# Reading a minibinder's interface with a cohesin domain

The target is a cohesin domain-containing protein from Microbacteriaceae, possibly a single domain of it: MYGVPVDIDLSFLLDRRLESVSFGQFQLQLRFDERVRLSIESVYRIDKAGSVLVYDETPAGAADVVALLSMNVTNAYRLSKDAIRIEFGDSRALEAVDDSVQYESFQIWNGDAIIVV

The starting design is a 67-residue minibinder: DRFVLRAYRGDERVAIVILEGREMRRFLVATGEEANKDDYDWILTVTIGPDGNPVAQLDIRPKPPPQ

Predicted structure:
């Protein structure tokens, strides 16, 4: 029932470099700045030039996310009511998916502002 | 015993992360049956260091309470 807000503004991610990837059993975090982060606790997808891999266990796709280190965000937008898409150079993208019925699936921090999905 | 993560862009290996020795023992304790599956998380953080090489750090933390 929760979803990505229709008017979400992800432009603060543009041109930011992926500086850090943290992963464990149940969470994945991409850090673009000390105050700009994406935390994923549910399904995510990695798009490699049209080849899309879906991960429902956080550590399973960690290598594909680590491959994005030092790449800059070239686009970031609401993909649907259930997902956001963050595009990097070299035709790679990461999609955070709202796959939880009762709990947040991912969170986005921009300084003191937080979007919980 | 070691944990190895290899990250690729196409055919180019852009990072390799190896946990061995003390860090691997810490990881095994945190993920093993003796650690009680509900008590601890492990977190592996990978960054690009000042020389352009990947750097990894393993942290072990108590889990937040269940939701």
């Amino acid at each position: 029932m929760y979803g990505v807000p229709v008017d979400i503004d992800l432009s603060f991610l543009l041109d930011r470099r992926l500086e850090s990837v943290s992963f464990g059993q149940f969470q994945l975090q991409l850090r673009f700045d000390e105050r700009v982060r994406l935390s994923i606790e549910s399904v995510y997808r990695i798009d490699k030039a049209g080849s899309v891999l879906v991960y429902d266990e956080t550590p399973a796709g960690a290598a594909d996310v680590v491959a994005l280190l030092s790449m800059n965000v070239t686009n970031a937008y609401r993909l649907s009511k259930d997902a956001i898409r963050i595009e990097f150079g070299d035709s790679r993208a990461l999609e955070a998916v709202d796959d939880s019925v009762q709990y947040e699936s991912f969170q986005i921090w921009n300084g003191d502002a937080i979007i919980v999905v | 015993d070691r944990f190895v993560l290899r990250a690729y862009r196409g055919d180019e290996r852009v990072a390799i992360v190896i946990l061995e020795g003390r860090e691997m023992r810490r990881f095994l304790v945190a993920t093993g049956e003796e650690a009680n599956k509900d008590d601890y998380d492990w977190i592996l953080t990978v960054t690009i260091g000042p020389d352009g090489n990947p750097v990894a750090q393993l942290d072990i933390r108590p889990k937040p309470p269940p939701q």

The site combines a target strand running through V21, S22 and F23 with a helical face bearing P59, A62, A63, V66 and A67. The binder's strand 5 pairs with the target strand, making backbone hydrogen bonds from L44 to F23 and from V46 to V21. Its strand 1 lies against the helical face. Nothing here is measured: all structures and outcomes are computed predictions.

## Strand 1 and the helical face

What happens if the binder's first strand takes L5A/R6G/R9N?

Result: The mutant is computed to be roughly neutral, and the starting design stays. L5 loses its packing on target F23 and the helix, and R9 its hydrogen bonds to the backbone of target A67 and L69. The binder shifts, bringing its F3 onto target V66 and its K63 to target Q25, which may compensate.

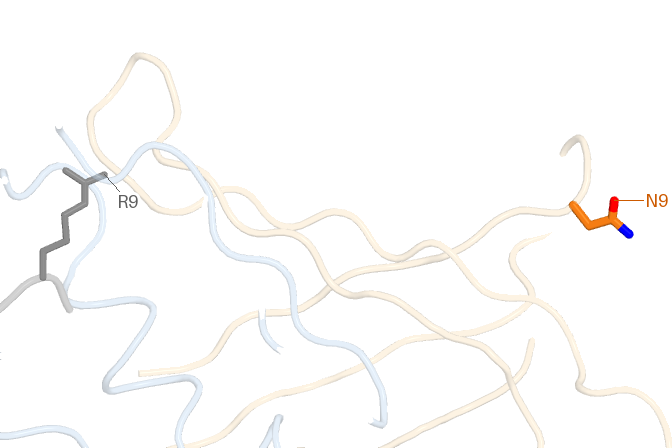
R9N with the old binder laid onto the new pose and no target residue near enough to draw; close-ups show old side chains gray, new ones orange and target residues blue. The close-ups each come from a single predicted structure, whose polar contacts are dashed; the text follows the consensus of the predictions, so the two can differ.

What about R9S/T47S/Q57E, spread over strands 1, 5 and 6?

Result: This is computed to be favorable and becomes the running best. Position 9 again loses its contacts, S47 touches target S20 as threonine did, and position 57 makes no steady contact either way. In the shifted pose, binder D1 packs on target A67 and forms a salt bridge with target R92, despite nearby acidic D64. That bridge may help, but no single mutation can take the credit.

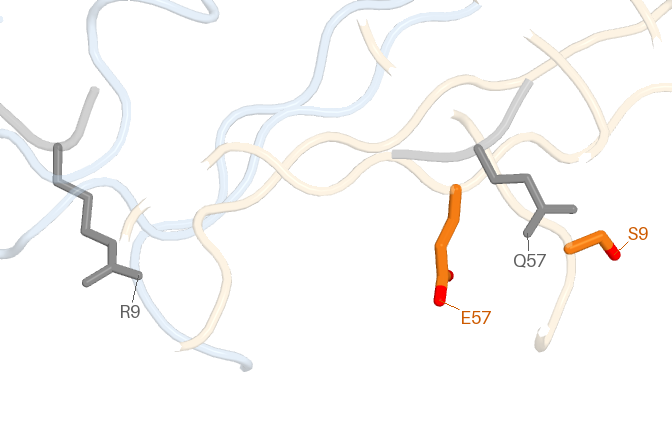
R9S and Q57E, with the old binder laid onto the new pose and no target residue within drawing range.

## The paired strand and its surroundings

How does the new running best respond to R22Q/E23V/S47R?

Result: The combination is computed to be unfavorable. Binder R22, in a loop, donates a hydrogen bond to the backbone of target V54 and packs on Y55; the shorter glutamine does neither. V23 makes no steady contact, R47 still touches target S20, and D1 loses its salt bridge.

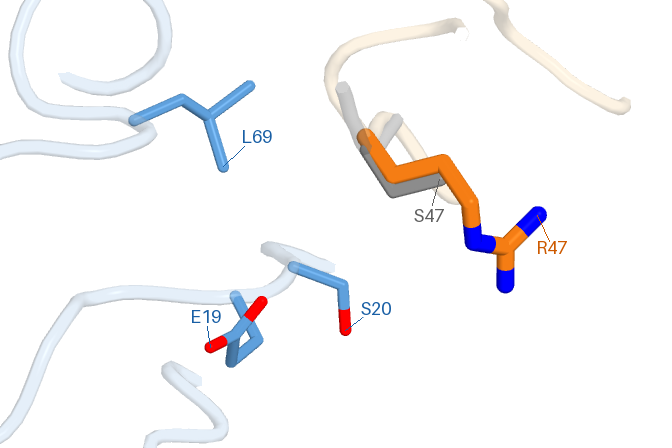
S47R beside target E19, S20 and L69.

What follows from D1N/F3I/L44T, at the N-terminus and in strand 5?

Result: The computed effect is strongly unfavorable, with no reliable pose. The mutations remove D1's charge, the F3 ring that covers target A63, V66 and A67, and the leucine paired with target F23. Any of these could be responsible.

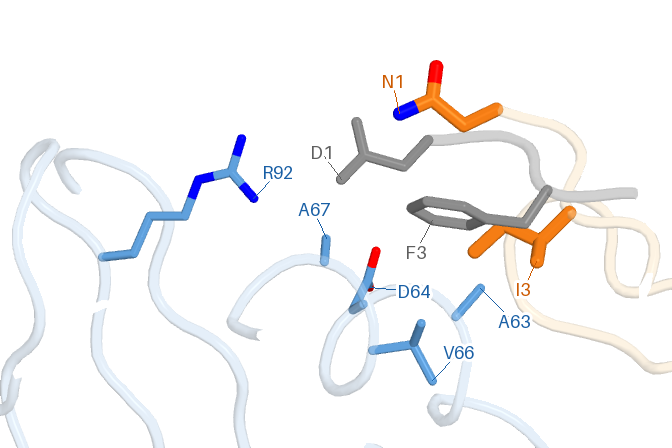
F3I and D1N with target A63, D64, V66, A67 and R92.

And E20L/L44F/I48K, in strands 2 and 5?

Result: This is computed to be highly unfavorable, and the binder cannot be placed confidently. E20 only grazes target A63, but I48 packs on target L69, a nonpolar partner likely to suit lysine poorly. A ring at 44 may also crowd the strand pairing.

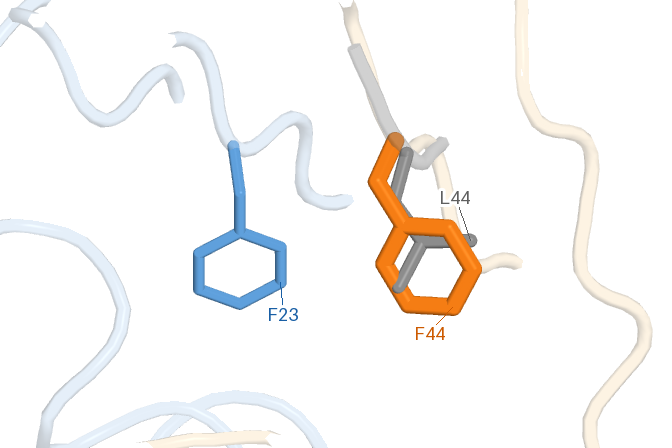
L44F next to target F23.

Where does E23A/L44I/S47E leave the design?

Result: It is computed to be unfavorable. I44 keeps the backbone bond and packs on target F23, while E47 gains a salt bridge to target R31. However, the pose shifts and D1 leaves target A67 and R92. A new salt bridge does not guarantee a better design.

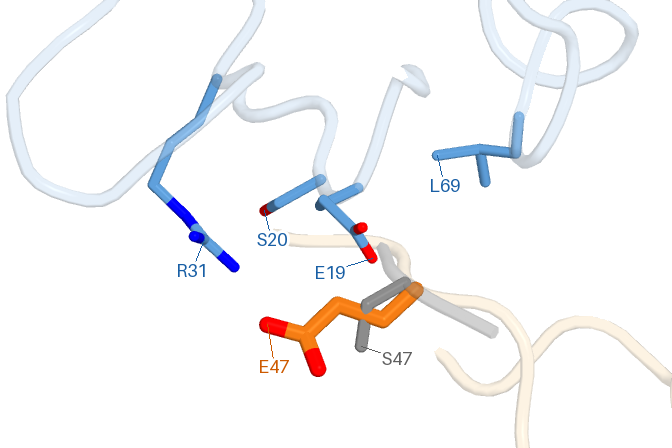
S47E with target E19, S20, R31 and L69.

What does a lone charge reversal in strand 3, E23R, do?

Result: The reversal is computed to be unfavorable. Both side chains merely brush target A60. Elsewhere, binder W42 gains contact with target Q25 while D1 loses its contacts, so the effect seems indirect.

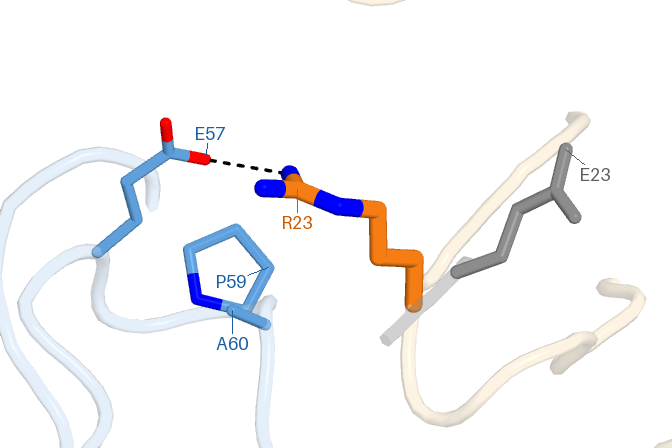
E23R near target E57, P59 and A60.

## The surface around target F23

What comes of D1Y/W42K/I43E?

Result: A strongly unfavorable change is computed, and no dependable pose remains. Lysine replaces the tryptophan lying on target F23, G24 and P59, and glutamate replaces an isoleucine that skims S22 and F23. Two charges beside this largely nonpolar patch may be costly, though D1's charge also goes.

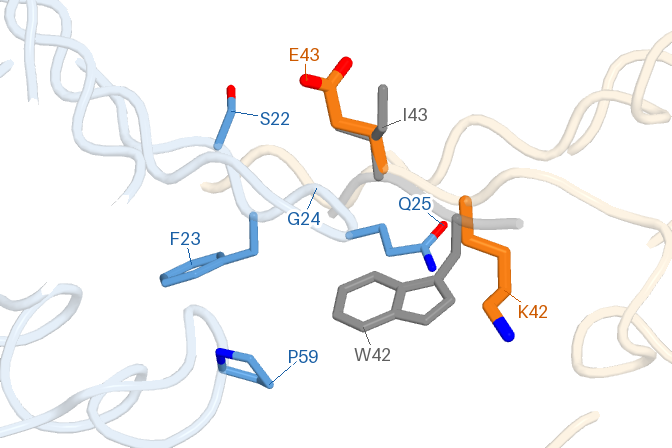
W42K and I43E with target S22, F23, G24, Q25 and P59.

What if the only mutation is W42T?

Result: It is computed to be favorable, and the mutant takes over as the running best. Threonine only lightly touches target F23, G24 and Q25, while binder M24 now packs on F23. Threonine suits a strand and may let its neighbors settle, but the contacts alone do not explain the gain.

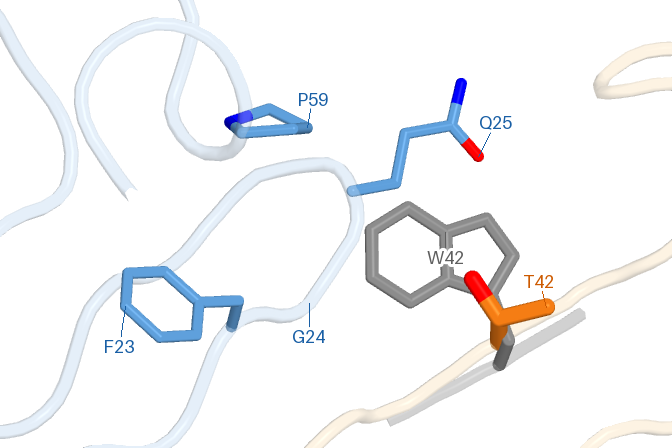
W42T against target F23, G24, Q25 and P59.

## The binder's loops and the helix

What does G21Y do in the loop after strand 2?

Result: The mutation is computed to be very unfavorable, leaving no trustworthy pose. G21 just touches target A60 and A63. Tyrosine may not fit so near the helix, or the loop may need a backbone shape that glycine adopts more easily.

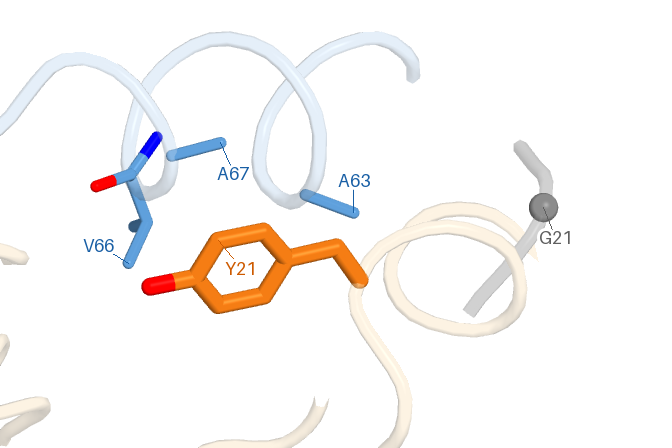
G21Y laid onto the earlier design's pose, with target A63, V66 and A67.

How does D1E/R22A/E57Q fare?

Result: The prediction is strongly unfavorable. In this running best, D1 only sits near target D64, and E1 makes no steady contact; position 57 has none before or after. A22 gives up target V54 and Y55, and the shifted pose takes binder L19 off target A62, A63 and V66.

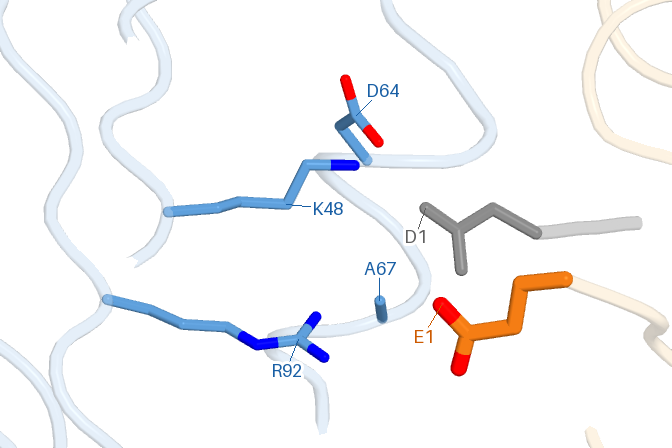
D1E with target K48, D64, A67 and R92.

And F3Y/R6E/R22A?

Result: This too is computed to be highly unfavorable. Y3 covers the same helical residues as phenylalanine, and position 6 stays out of steady contact. The visible loss is R22's hold on target V54 and Y55, which makes R22A the leading suspect, although it is never tested alone.

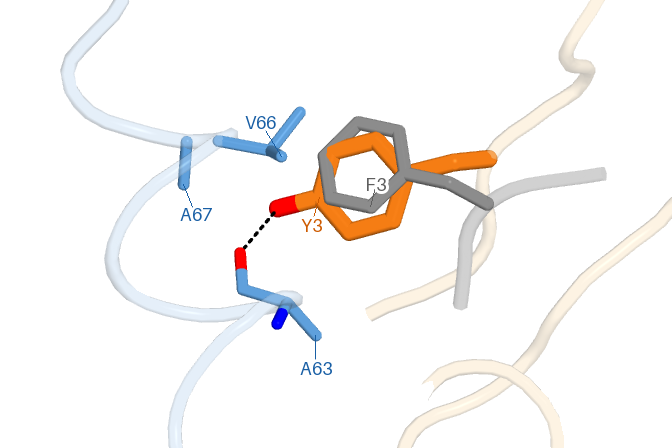
F3Y over target A63, V66 and A67.

## Strand 5 and the neighboring strands

What happens with L44I by itself?

Result: The swap is computed to be strongly unfavorable, with no credible pose. Here L44 both packs on target F23 and bonds to its backbone. Isoleucine branches closer to the main chain and may fit less well. The earlier I44 mutant kept a pose, so the severity appears to depend on surrounding residues.

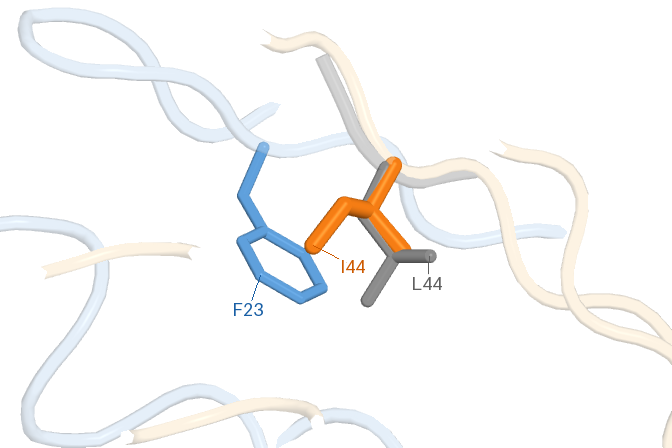
L44I alongside target F23.

What is the effect of L19E/R22K/L44Y?

Result: It is computed to be very unfavorable, and the pose becomes uncertain. Glutamate puts a charge where L19 meets nonpolar target A62, A63 and V66. Lysine keeps R22's charge without its flat guanidinium group, and tyrosine enlarges position 44. Their contributions cannot be separated.

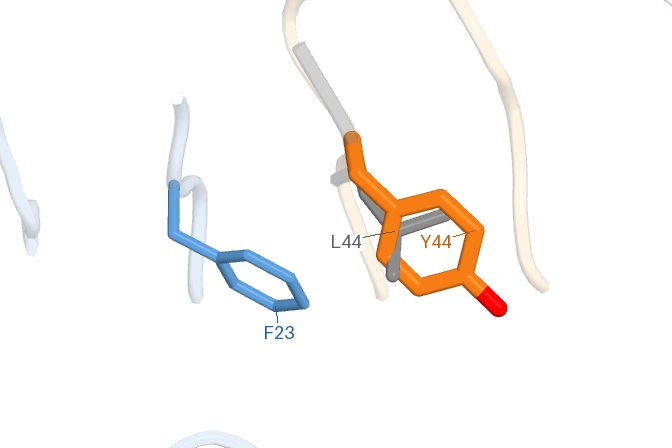
L44Y beside target F23.

What about E23R/R26I/T42W, across strands 3 and 5?

Result: This mutant is computed to be strongly favorable and becomes the running best. W42 packs on target F23, G24, Q25 and P59 and hydrogen-bonds to Q25. Binder K37 reaches target P59, and I48 adds S70, while R23 only brushes target A60.

The sequence differs from the unfavorable E23R mutant only by R26I, so that mutation makes the difference in this setting. Position 26 has no steady target contact with either residue. Isoleucine may steady strand 3 or relieve repulsion between the two arginines.

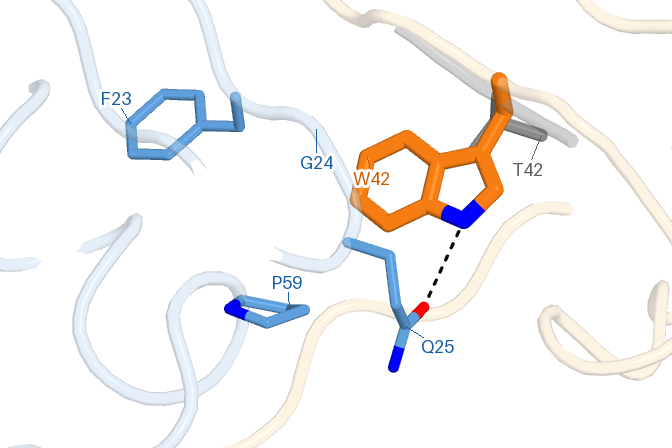
T42W with target F23, G24, Q25 and P59.

How does that design take L19V/M24L/W42Q?

Result: The outcome is computed to be strongly unfavorable. The shorter V19 misses target V66, and Q42 only skims the patch tryptophan covered, although L24 keeps methionine's contacts with target F23 and P59. D1's salt bridge and K37's packing also go. Reduced nonpolar coverage is a plausible cause.

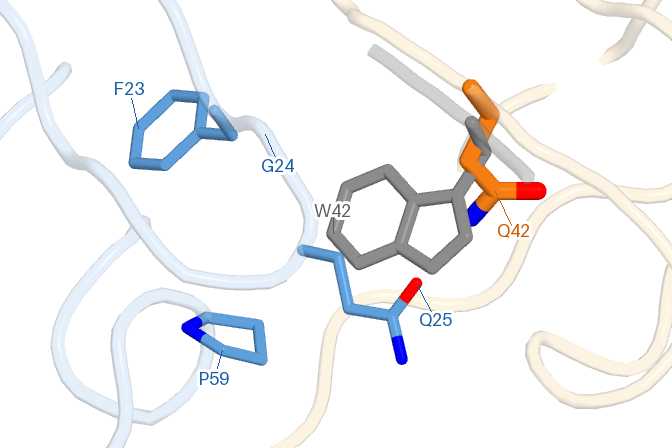
W42Q near target F23, G24, Q25 and P59.

What does F3Y/W42Y/I48V bring?

Result: It is computed to be about neutral, so the running best stands. Y3 loses target A67, and Y42 loses target F23, P59 and the hydrogen bond to Q25. V48, meanwhile, keeps target L69 and S70 and adds a backbone bond with E19. This longer strand pairing, plus hydrogen bonds from binder S47 and K63, may offset the losses.

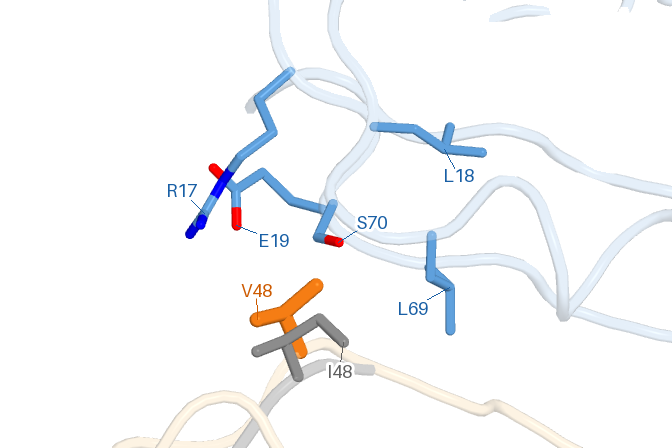
I48V with target R17, L18, E19, L69 and S70.

And what of L19M/R22L/L44E?

Result: The computed change is highly unfavorable. M19 makes no steady contact with the helix, L22 trades target V54 and Y55 for A63, and D1 loses its contacts. E44 retains the backbone bond and packs on target F23, so keeping that bond is evidently not enough.

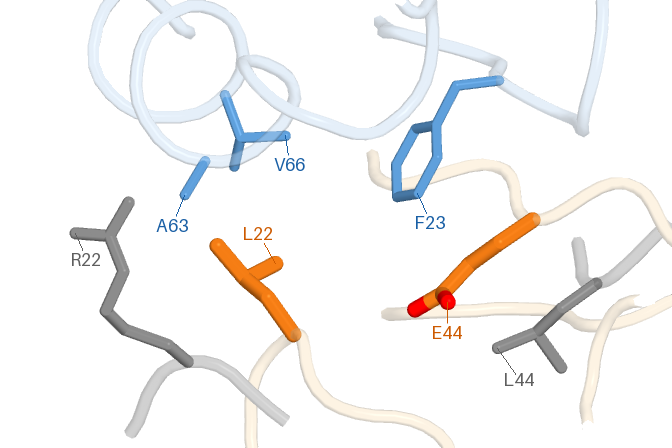
R22L and L44E with target F23, A63 and V66, the old binder laid onto the new pose.

## The whole interface

The overall best comes from the E23R/R26I/T42W mutant: DRFVLRAYSGDERVAIVILEGRRMRIFLVATGEEANKDDYDWILTVSIGPDGNPVAELDIRPKPPPQ

It differs from the start by R9S/E23R/R26I/T47S/Q57E, with position 42 back at tryptophan. It is computed to be far more favorable than the start, and its interface is confidently predicted.

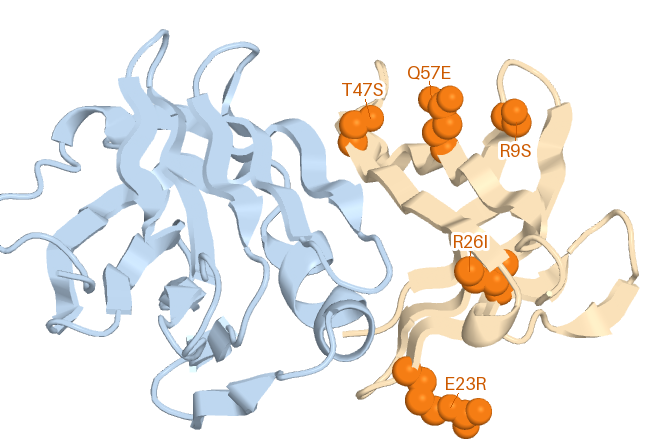
The final complex, with the target pale blue, the binder pale orange and side chains that differ from the start as orange spheres.

## What this target wants

The predictions favor a binder strand that pairs with target V21 and F23 through positions 46 and 44, with T45 hydrogen-bonding to target S22. Leucine is preferred at 44, where every mutant carrying a replacement fares worse. Nonpolar V46 and I48 cover target L69, and valine at 48 appears tolerable.

On the helical face, they favor an aromatic ring at binder position 3 and leucine at 19. Arginine at 22 reaches target V54 and Y55, and aspartate at 1 pairs with target R92, though evidence for these four positions comes from combined mutations. M24 and W42 cover target F23 and P59. The preference at 42 depends on context: threonine wins in one background, while tryptophan accompanies R23 and I26 in the best design.

The predictions argue against bulk at binder G21, against R23 while R26 remains, and, less certainly, against charges facing the target's nonpolar patches.